# A nanobody against a DUF1033 family protein

The target is a DUF1033 family protein from Bacillaceae.

Target sequence: MKQTWTVLTTKSDAEPWWFFEGWERDIVSERKFESRQAALDAFLEEMKALKRQYPESKRKRENTIAFWNPEEISFCEACDDDLQLYHGLVIFEGNKPMDIHEEDIILEVNRTVGQV

Starting nanobody, numbered sequentially rather than by an antibody scheme: QVQLVESGGGLVQAGGSLRLSCAASGRTFSIEAMGWFRQAQGKEREFVATIIWSSRRPYYTNSVKGRFTISRDDATNTVYLQMNSLKPEDTAIYYCAALVDGAWVFLRDSSDYNYWGQGTQVTVSS

Predicted structure:
Amino acid sequence: MKQTWTVLTTKSDAEPWWFFEGWERDIVSERKFESRQAALDAFLEEMKALKRQYPESKRKRENTIAFWNPEEISFCEACDDDLQLYHGLVIFEGNKPMDIHEEDIILEVNRTVGQV
Amino acid sequence: QVQLVESGGGLVQAGGSLRLSCAASGRTFSIEAMGWFRQAQGKEREFVATIIWSSRRPYYTNSVKGRFTISRDDATNTVYLQMNSLKPEDTAIYYCAALVDGAWVFLRDSSDYNYWGQGTQVTVSS
Repeated sequence: MKQTWTVLTTKSDAEPWWFFEGWERDIVSERKFESRQAALDAFLEEMKALKRQYPESKRKRENTIAFWNPEEISFCEACDDDLQLYHGLVIFEGNKPMDIHEEDIILEVNRTVGQV
Repeated sequence: QVQLVESGGGLVQAGGSLRLSCAASGRTFSIEAMGWFRQAQGKEREFVATIIWSSRRPYYTNSVKGRFTISRDDATNTVYLQMNSLKPEDTAIYYCAALVDGAWVFLRDSSDYNYWGQGTQVTVSS
């Protein structure tokens, strides 16, 4: 079977590293690649674009990044409270978050976004 | 390094209510999510509900949505599961679970949770 890489963006009241049942409904954009390097290039380009657009960012690992504007809030009836809206960027290898080992990619992500 | 103690189980008639509690102790500052799984006799352990610690965002399996409510108390590091409109099929041992230092998480998968309580029996009679 061909290996597939996917770059996803999301909009959610949870950070993009929480994959709850139905999380796919939060996907805003999805780009599929048959090349590992092409996916990483697209991921880095999207990361830089989002960094310019949103004042706040954090990441869990190199493969999942949350961006947000503190003023962009959503009411959560289940919580009876307001929740922060996050714009997520995720890179998948197959059906799981990609395990990034490339040192130059890791360095670029770390330089751009602080880890949680 | 995190210890979880459940309480609140028991016997209740169908249509009734119970509230489960799970108190966390130890290195509780590292908890990222806490929740509940259940295991009926002869069946696999299944996801019930979880709450994200930082945001208090709750998640539920479909069969309990609208009937169960998960919440937390910051002061006591305790998670509650309010179970209303109980049915005989809710009969199970309920386990509290905690996620610590996960890289990325499928909250329905029991293998993503690091710490577990000993369980509390809930029995719903018809």

All structures and binding outcomes here are computer predictions, not measurements.

## Step 1: E32L/S55R

Binder E32, in CDR1, lies against target W18 and forms a salt bridge with target K60. Binder S55, in CDR2, only grazes target L83. The short version for E32L/S55R: much worse predicted binding.

The model finds no reliable placement for this variant. Leucine cannot pair with a lysine's charge, which may explain the loss, but the added arginine could also contribute. The parent sequence stays.

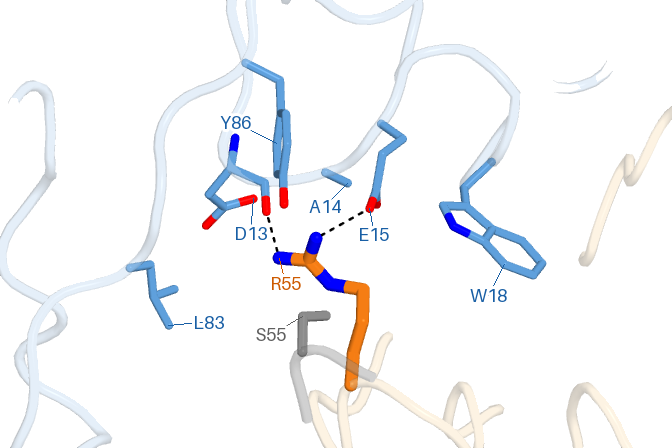
S55R near target D13, E15, W18 and L83, with the old side chain gray, the new one orange and target residues blue. In every panel, a dashed line is a polar contact in that particular model; the text follows the consensus of the predictions, so the two can differ.

## Step 2: E32A/L107I

Alanine replaces the same glutamate, while binder L107, in CDR3, which rests on target W18 and F20, becomes isoleucine. For predicted binding to the target, E32A/L107I is strongly detrimental.

Again no dependable pose emerges, and neither mutation is kept. Both variants so far remove the charge facing target K60, although isoleucine's branch near the backbone may also fit the aromatic rings poorly.

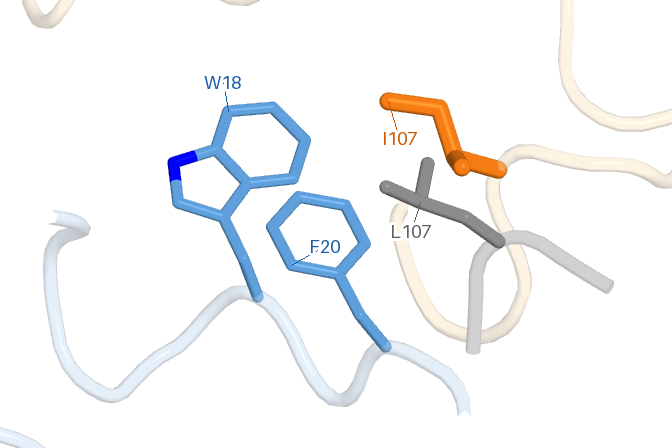
L107I beside target W18 and F20.

## Step 3: R56Y/L107I

The mutation facing target W18 and F20 returns, now with a tyrosine for binder R56, a CDR2 residue that brushes target C79. My read on R56Y/L107I: a loss in predicted affinity.

The binding geometry is uncertain, and the parent sequence stands. The drop is smaller than in step 2, hinting that E32A does harm of its own. The effects of R56Y and L107I cannot be separated.

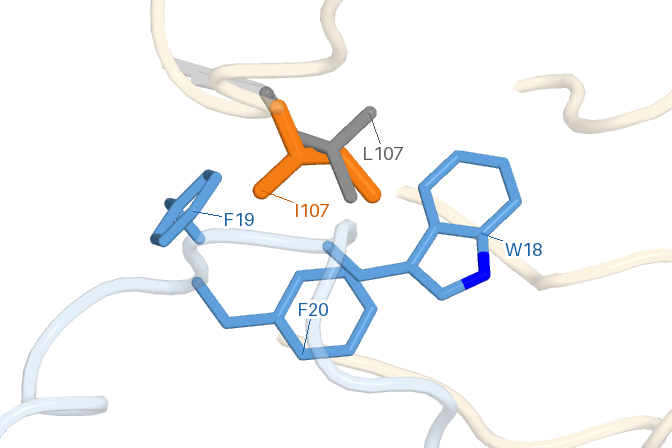
L107I with target W18, F19 and F20.

## Step 4: R57K/G102R

Binder R57, in CDR2, contacts target D13 and L83, forming a salt bridge with the aspartate. Binder G102, in CDR3, makes a backbone hydrogen bond to target K60. In short, R57K/G102R is predicted to improve binding.

Lysine retains the positive charge, the salt bridge and the packing, while R102 only skims target K60. These contacts do not explain the gain or assign it to either mutation. Both enter the parent sequence.

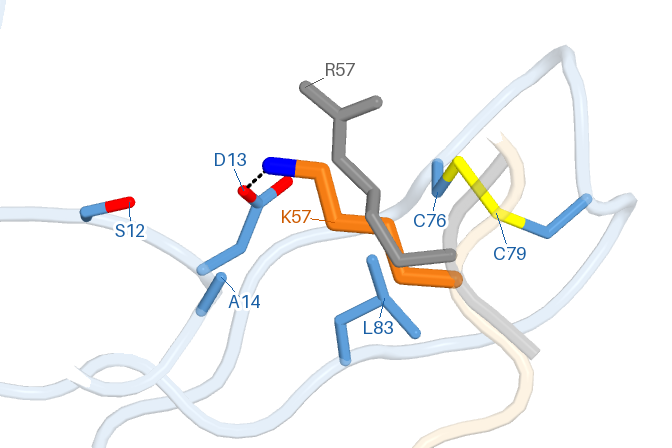
R57K among target D13, C76, C79 and L83.

## Step 5: R102W

Binder R102, with its light touch on target K60, becomes tryptophan. For binding, R102W is predicted to be strongly detrimental.

The indole lies against target K60 and R61, and binder T50 gains contact with target F20. Added contact need not mean a better fit: the rigid ring may disturb the loop or nearby charge pairs in a way that flexible arginine does not. R102 remains.

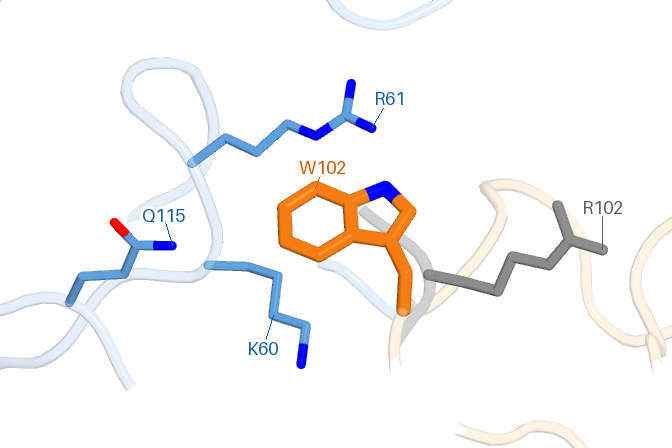
R102W next to target K60 and R61.

## Step 6: I52F/L107M

In the parent sequence, binder I52 in CDR2 and L107 both lean on target W18, and L107 shares a backbone hydrogen bond with target F19. I read I52F/L107M as a loss in modelled affinity.

Both replacements reach target W18 and F20, the backbone bond survives, and binder W104 picks up target W17. No missing contact accounts for the decline, though crowding around the aromatic pair is possible. The mutations are dropped.

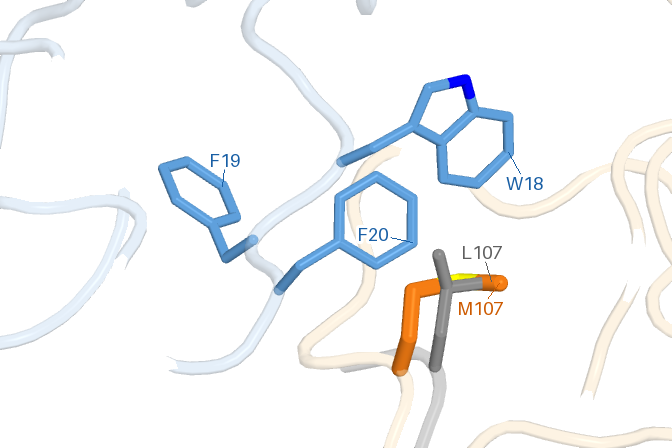
L107M alongside target W18, F19 and F20.

## Step 7: A103G

Binder A103, in CDR3, sets its methyl group against target R61. The short version for A103G: much better predicted binding.

Glycine makes only glancing contact with target W17, K60 and R61, but neighboring binder W104 now packs against target W17. Removing the methyl probably frees space or permits a backbone shape that seats the tryptophan better. A103G joins the parent sequence.

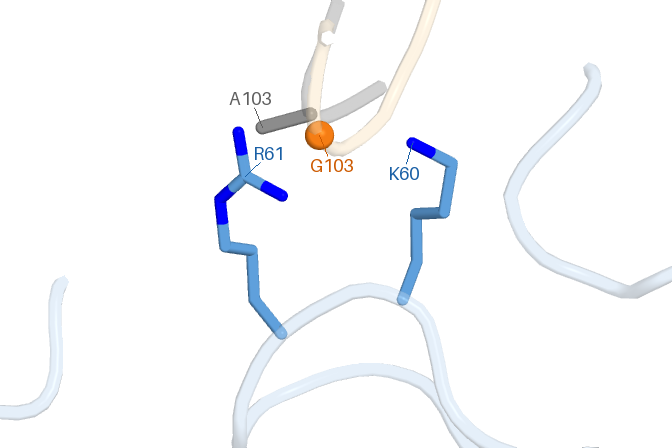
A103G near target K60 and R61.

## Step 8: D101G

Binder D101, in CDR3, forms a salt bridge with target R61 in the current parent sequence. For expected binding, D101G is highly detrimental.

Glycine has no lasting contact with the target. Binder S54 gains a hydrogen bond to target E15, and binder L107 reaches target F20 but loses its backbone bond to target F19. The aspartate may therefore both pair a charge and steady the loop. It is retained.

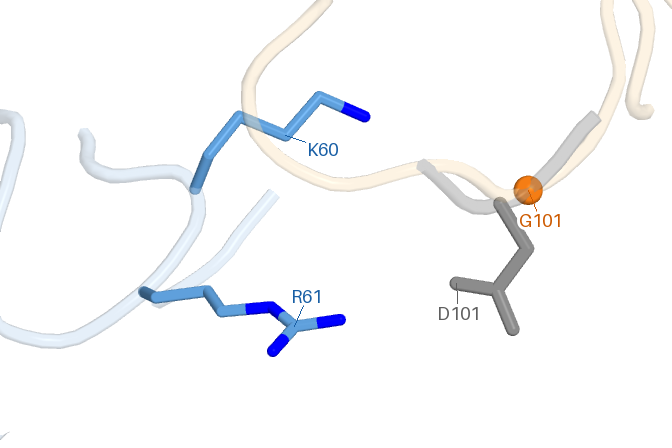
D101G near target K60 and R61.

## Step 9: D101Y

The same binder aspartate, the partner of target R61, now becomes tyrosine. My read on D101Y: a large loss in computed affinity.

Tyrosine settles against target K60, while the backbone hydrogen bond from binder R102 to that lysine, present in the parent sequence, disappears. Since both a tiny and a large neutral replacement fare badly, the carboxylate seems to be what matters. D101 stays.

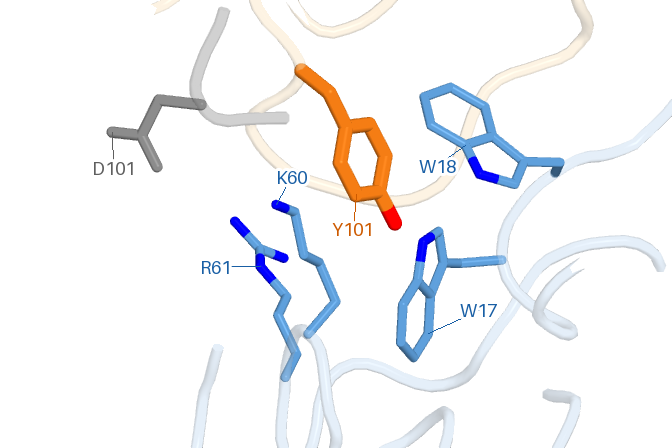
D101Y with target W17, W18, K60 and R61.

## Step 10: R102A/V105T

Binder R102 bonds to target K60 through the backbone. Binder V105, in CDR3, forms main-chain hydrogen bonds with target W17 and F19 and packs against target W18. In brief, R102A/V105T is expected to leave binding about the same.

All these contacts persist. Backbone bonding does not require the arginine side chain, and threonine has nearly the shape of valine, which plausibly explains the tolerance. The parent sequence is kept.

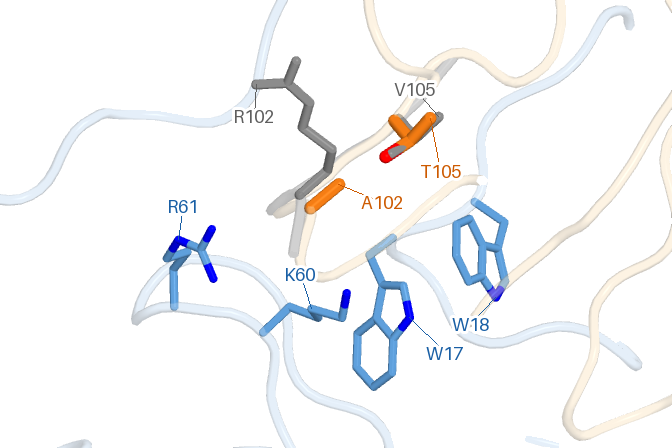
R102A and V105T with target W17, W18, K60 and R61.

## Step 11: S54D/L99V

Binder S54, in CDR2, lies just within reach of target E15, and binder L99, in CDR3, contacts target W18. For predicted binding, S54D/L99V is strongly beneficial.

Neither new residue holds a steady contact with the target, but the surroundings shift. Binder A33 meets target W18, binder W104 trades target K96 for N63, and binder F106 takes up K96. Binder F47 leaves target F20. The smaller valine may let the target's tryptophan settle differently, though the aspartate could equally contribute. Both mutations are carried forward.

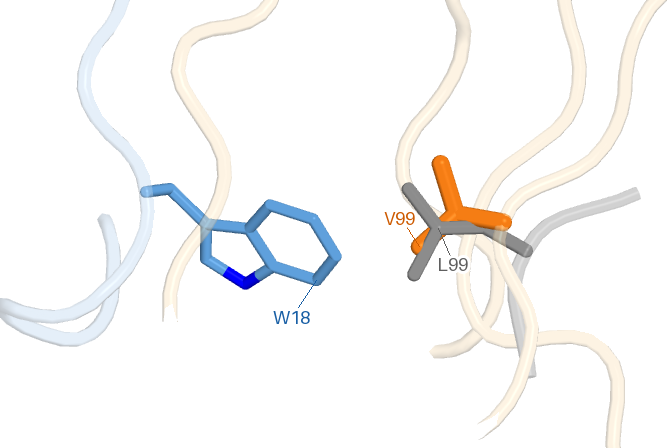
L99V near target W18.

## Step 12: F106P

Binder F106, in CDR3, rests against target F19, K96 and P97. I read F106P as a steep loss in predicted affinity.

The model cannot place this variant with any certainty. Proline removes the aromatic ring and constrains the backbone between binder V105 and L107, both of which bond to the target's main chain. Either effect could be responsible. F106 is retained.

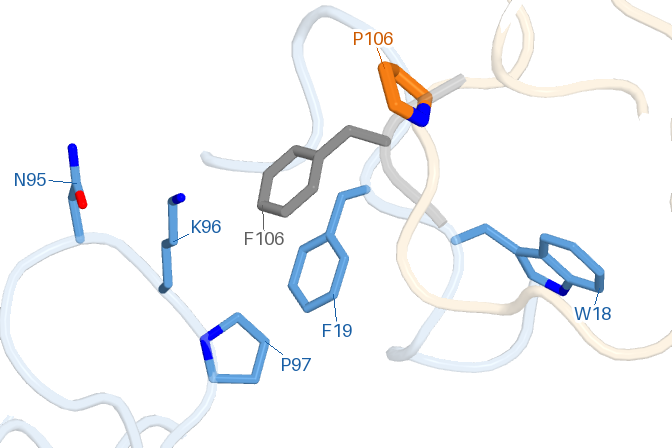
F106P with target F19, N95, K96 and P97.

## Step 13: E32Y/V105L

Binder E32 still pairs with target K60, and binder V105 bonds to the backbone of target W17 and F19. Both touch target W18. The short version for E32Y/V105L: far weaker predicted binding.

No trustworthy pose results, and the parent sequence stands. Every variant lacking E32 has suffered a large predicted loss, which suggests its charge matters. Each carries a second mutation, however, and here leucine may crowd target W18.

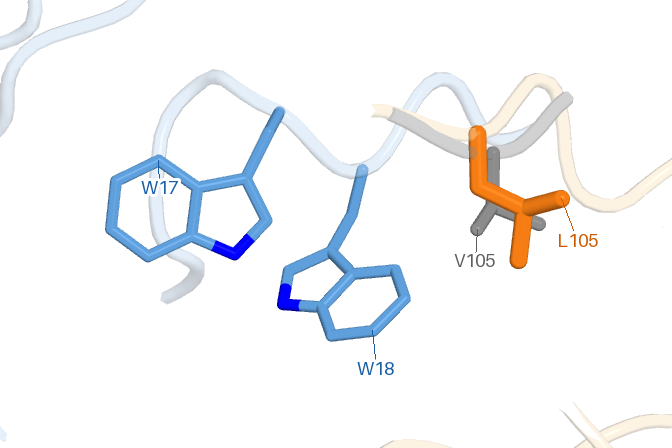
V105L beside target W17 and W18.

## Step 14: G103A/L107V

Binder G103 sits lightly against target W17, K60, R61 and T64. Binder L107 covers target W18 and F20 and bonds to the backbone of F19. For modelled binding, G103A/L107V is detrimental.

Alanine again presses on target R61, while valine preserves the leucine's contacts. Undoing step 7 is a plausible cause, although the shorter side chain at position 107 may share in the loss. Neither mutation is adopted.

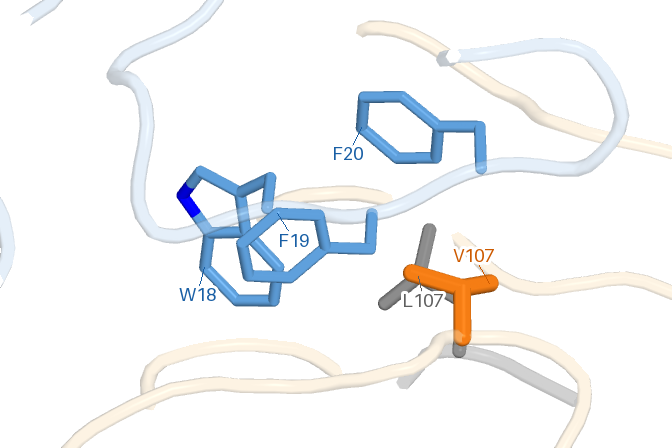
L107V against target W18, F19 and F20.

## Step 15: G103T/V105T

Threonine replaces both binder G103, close to target R61, and binder V105, which lies along target W17, W18 and F19. My read on G103T/V105T: a large loss in expected affinity.

T105 keeps the valine's contacts, and T103 packs against target R61. Binder W104 loses target N63 and binder F106 loses target K96 and P97, while binder F47 regains target F20. Because V105T appears tolerated in step 10, bulk at position 103 is the likelier cause. The parent sequence is unchanged.

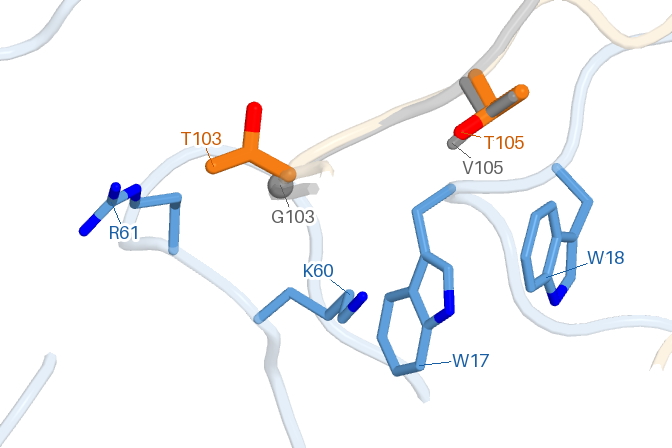
G103T and V105T with target W17, W18, K60 and R61.

## The resulting design

The best design, from step 11, carries S54D/R57K/L99V/G102R/A103G. It has a confidently modelled interface and is predicted to bind far better than the starting nanobody.

Final sequence: QVQLVESGGGLVQAGGSLRLSCAASGRTFSIEAMGWFRQAQGKEREFVATIIWDSRKPYYTNSVKGRFTISRDDATNTVYLQMNSLKPEDTAIYYCAAVVDRGWVFLRDSSDYNYWGQGTQVTVSS

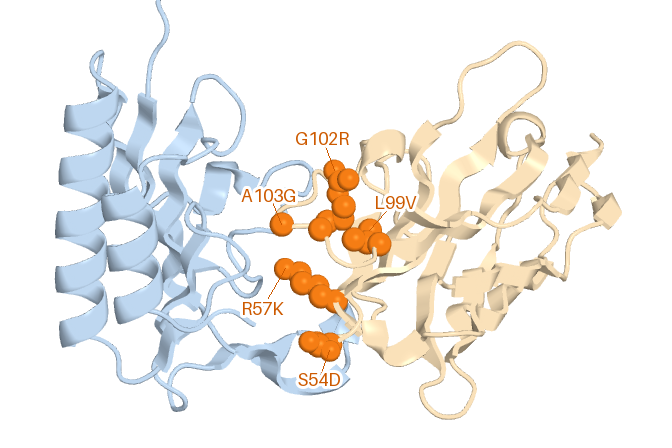
The final complex, with the target pale blue, the binder pale orange and the mutated side chains as orange spheres.

## What this target wants from a binder

The predictions favor a CDR3 that lies along the target loop from W17 to F20, with binder V105 and L107 supplying backbone hydrogen bonds. Aromatic binder W104 and F106 cover target F19 and P97. Binder A33, I52, V105 and L107 surround target W18 with aliphatic side chains, and binder Y59 meets target F20. Position 105 appears to accept valine or the similarly shaped threonine, and no variant replacing L107 improves on leucine.

Around this core, the predictions favor complementary charges: binder E32 facing target K60, binder K57 facing target D13, and binder R108 facing target E21, although R108 is never varied. Binder D101 also seems worth keeping, even though its salt bridge with target R61 is not among the final model's contacts.

Small residues are favored in places, with glycine at binder position 103 the clearest case. V99 and D54 are supported only as a pair. The predictions argue against removing the acids at binder positions 32 and 101, and against tryptophan at 102, a side chain at 103 or proline at 106.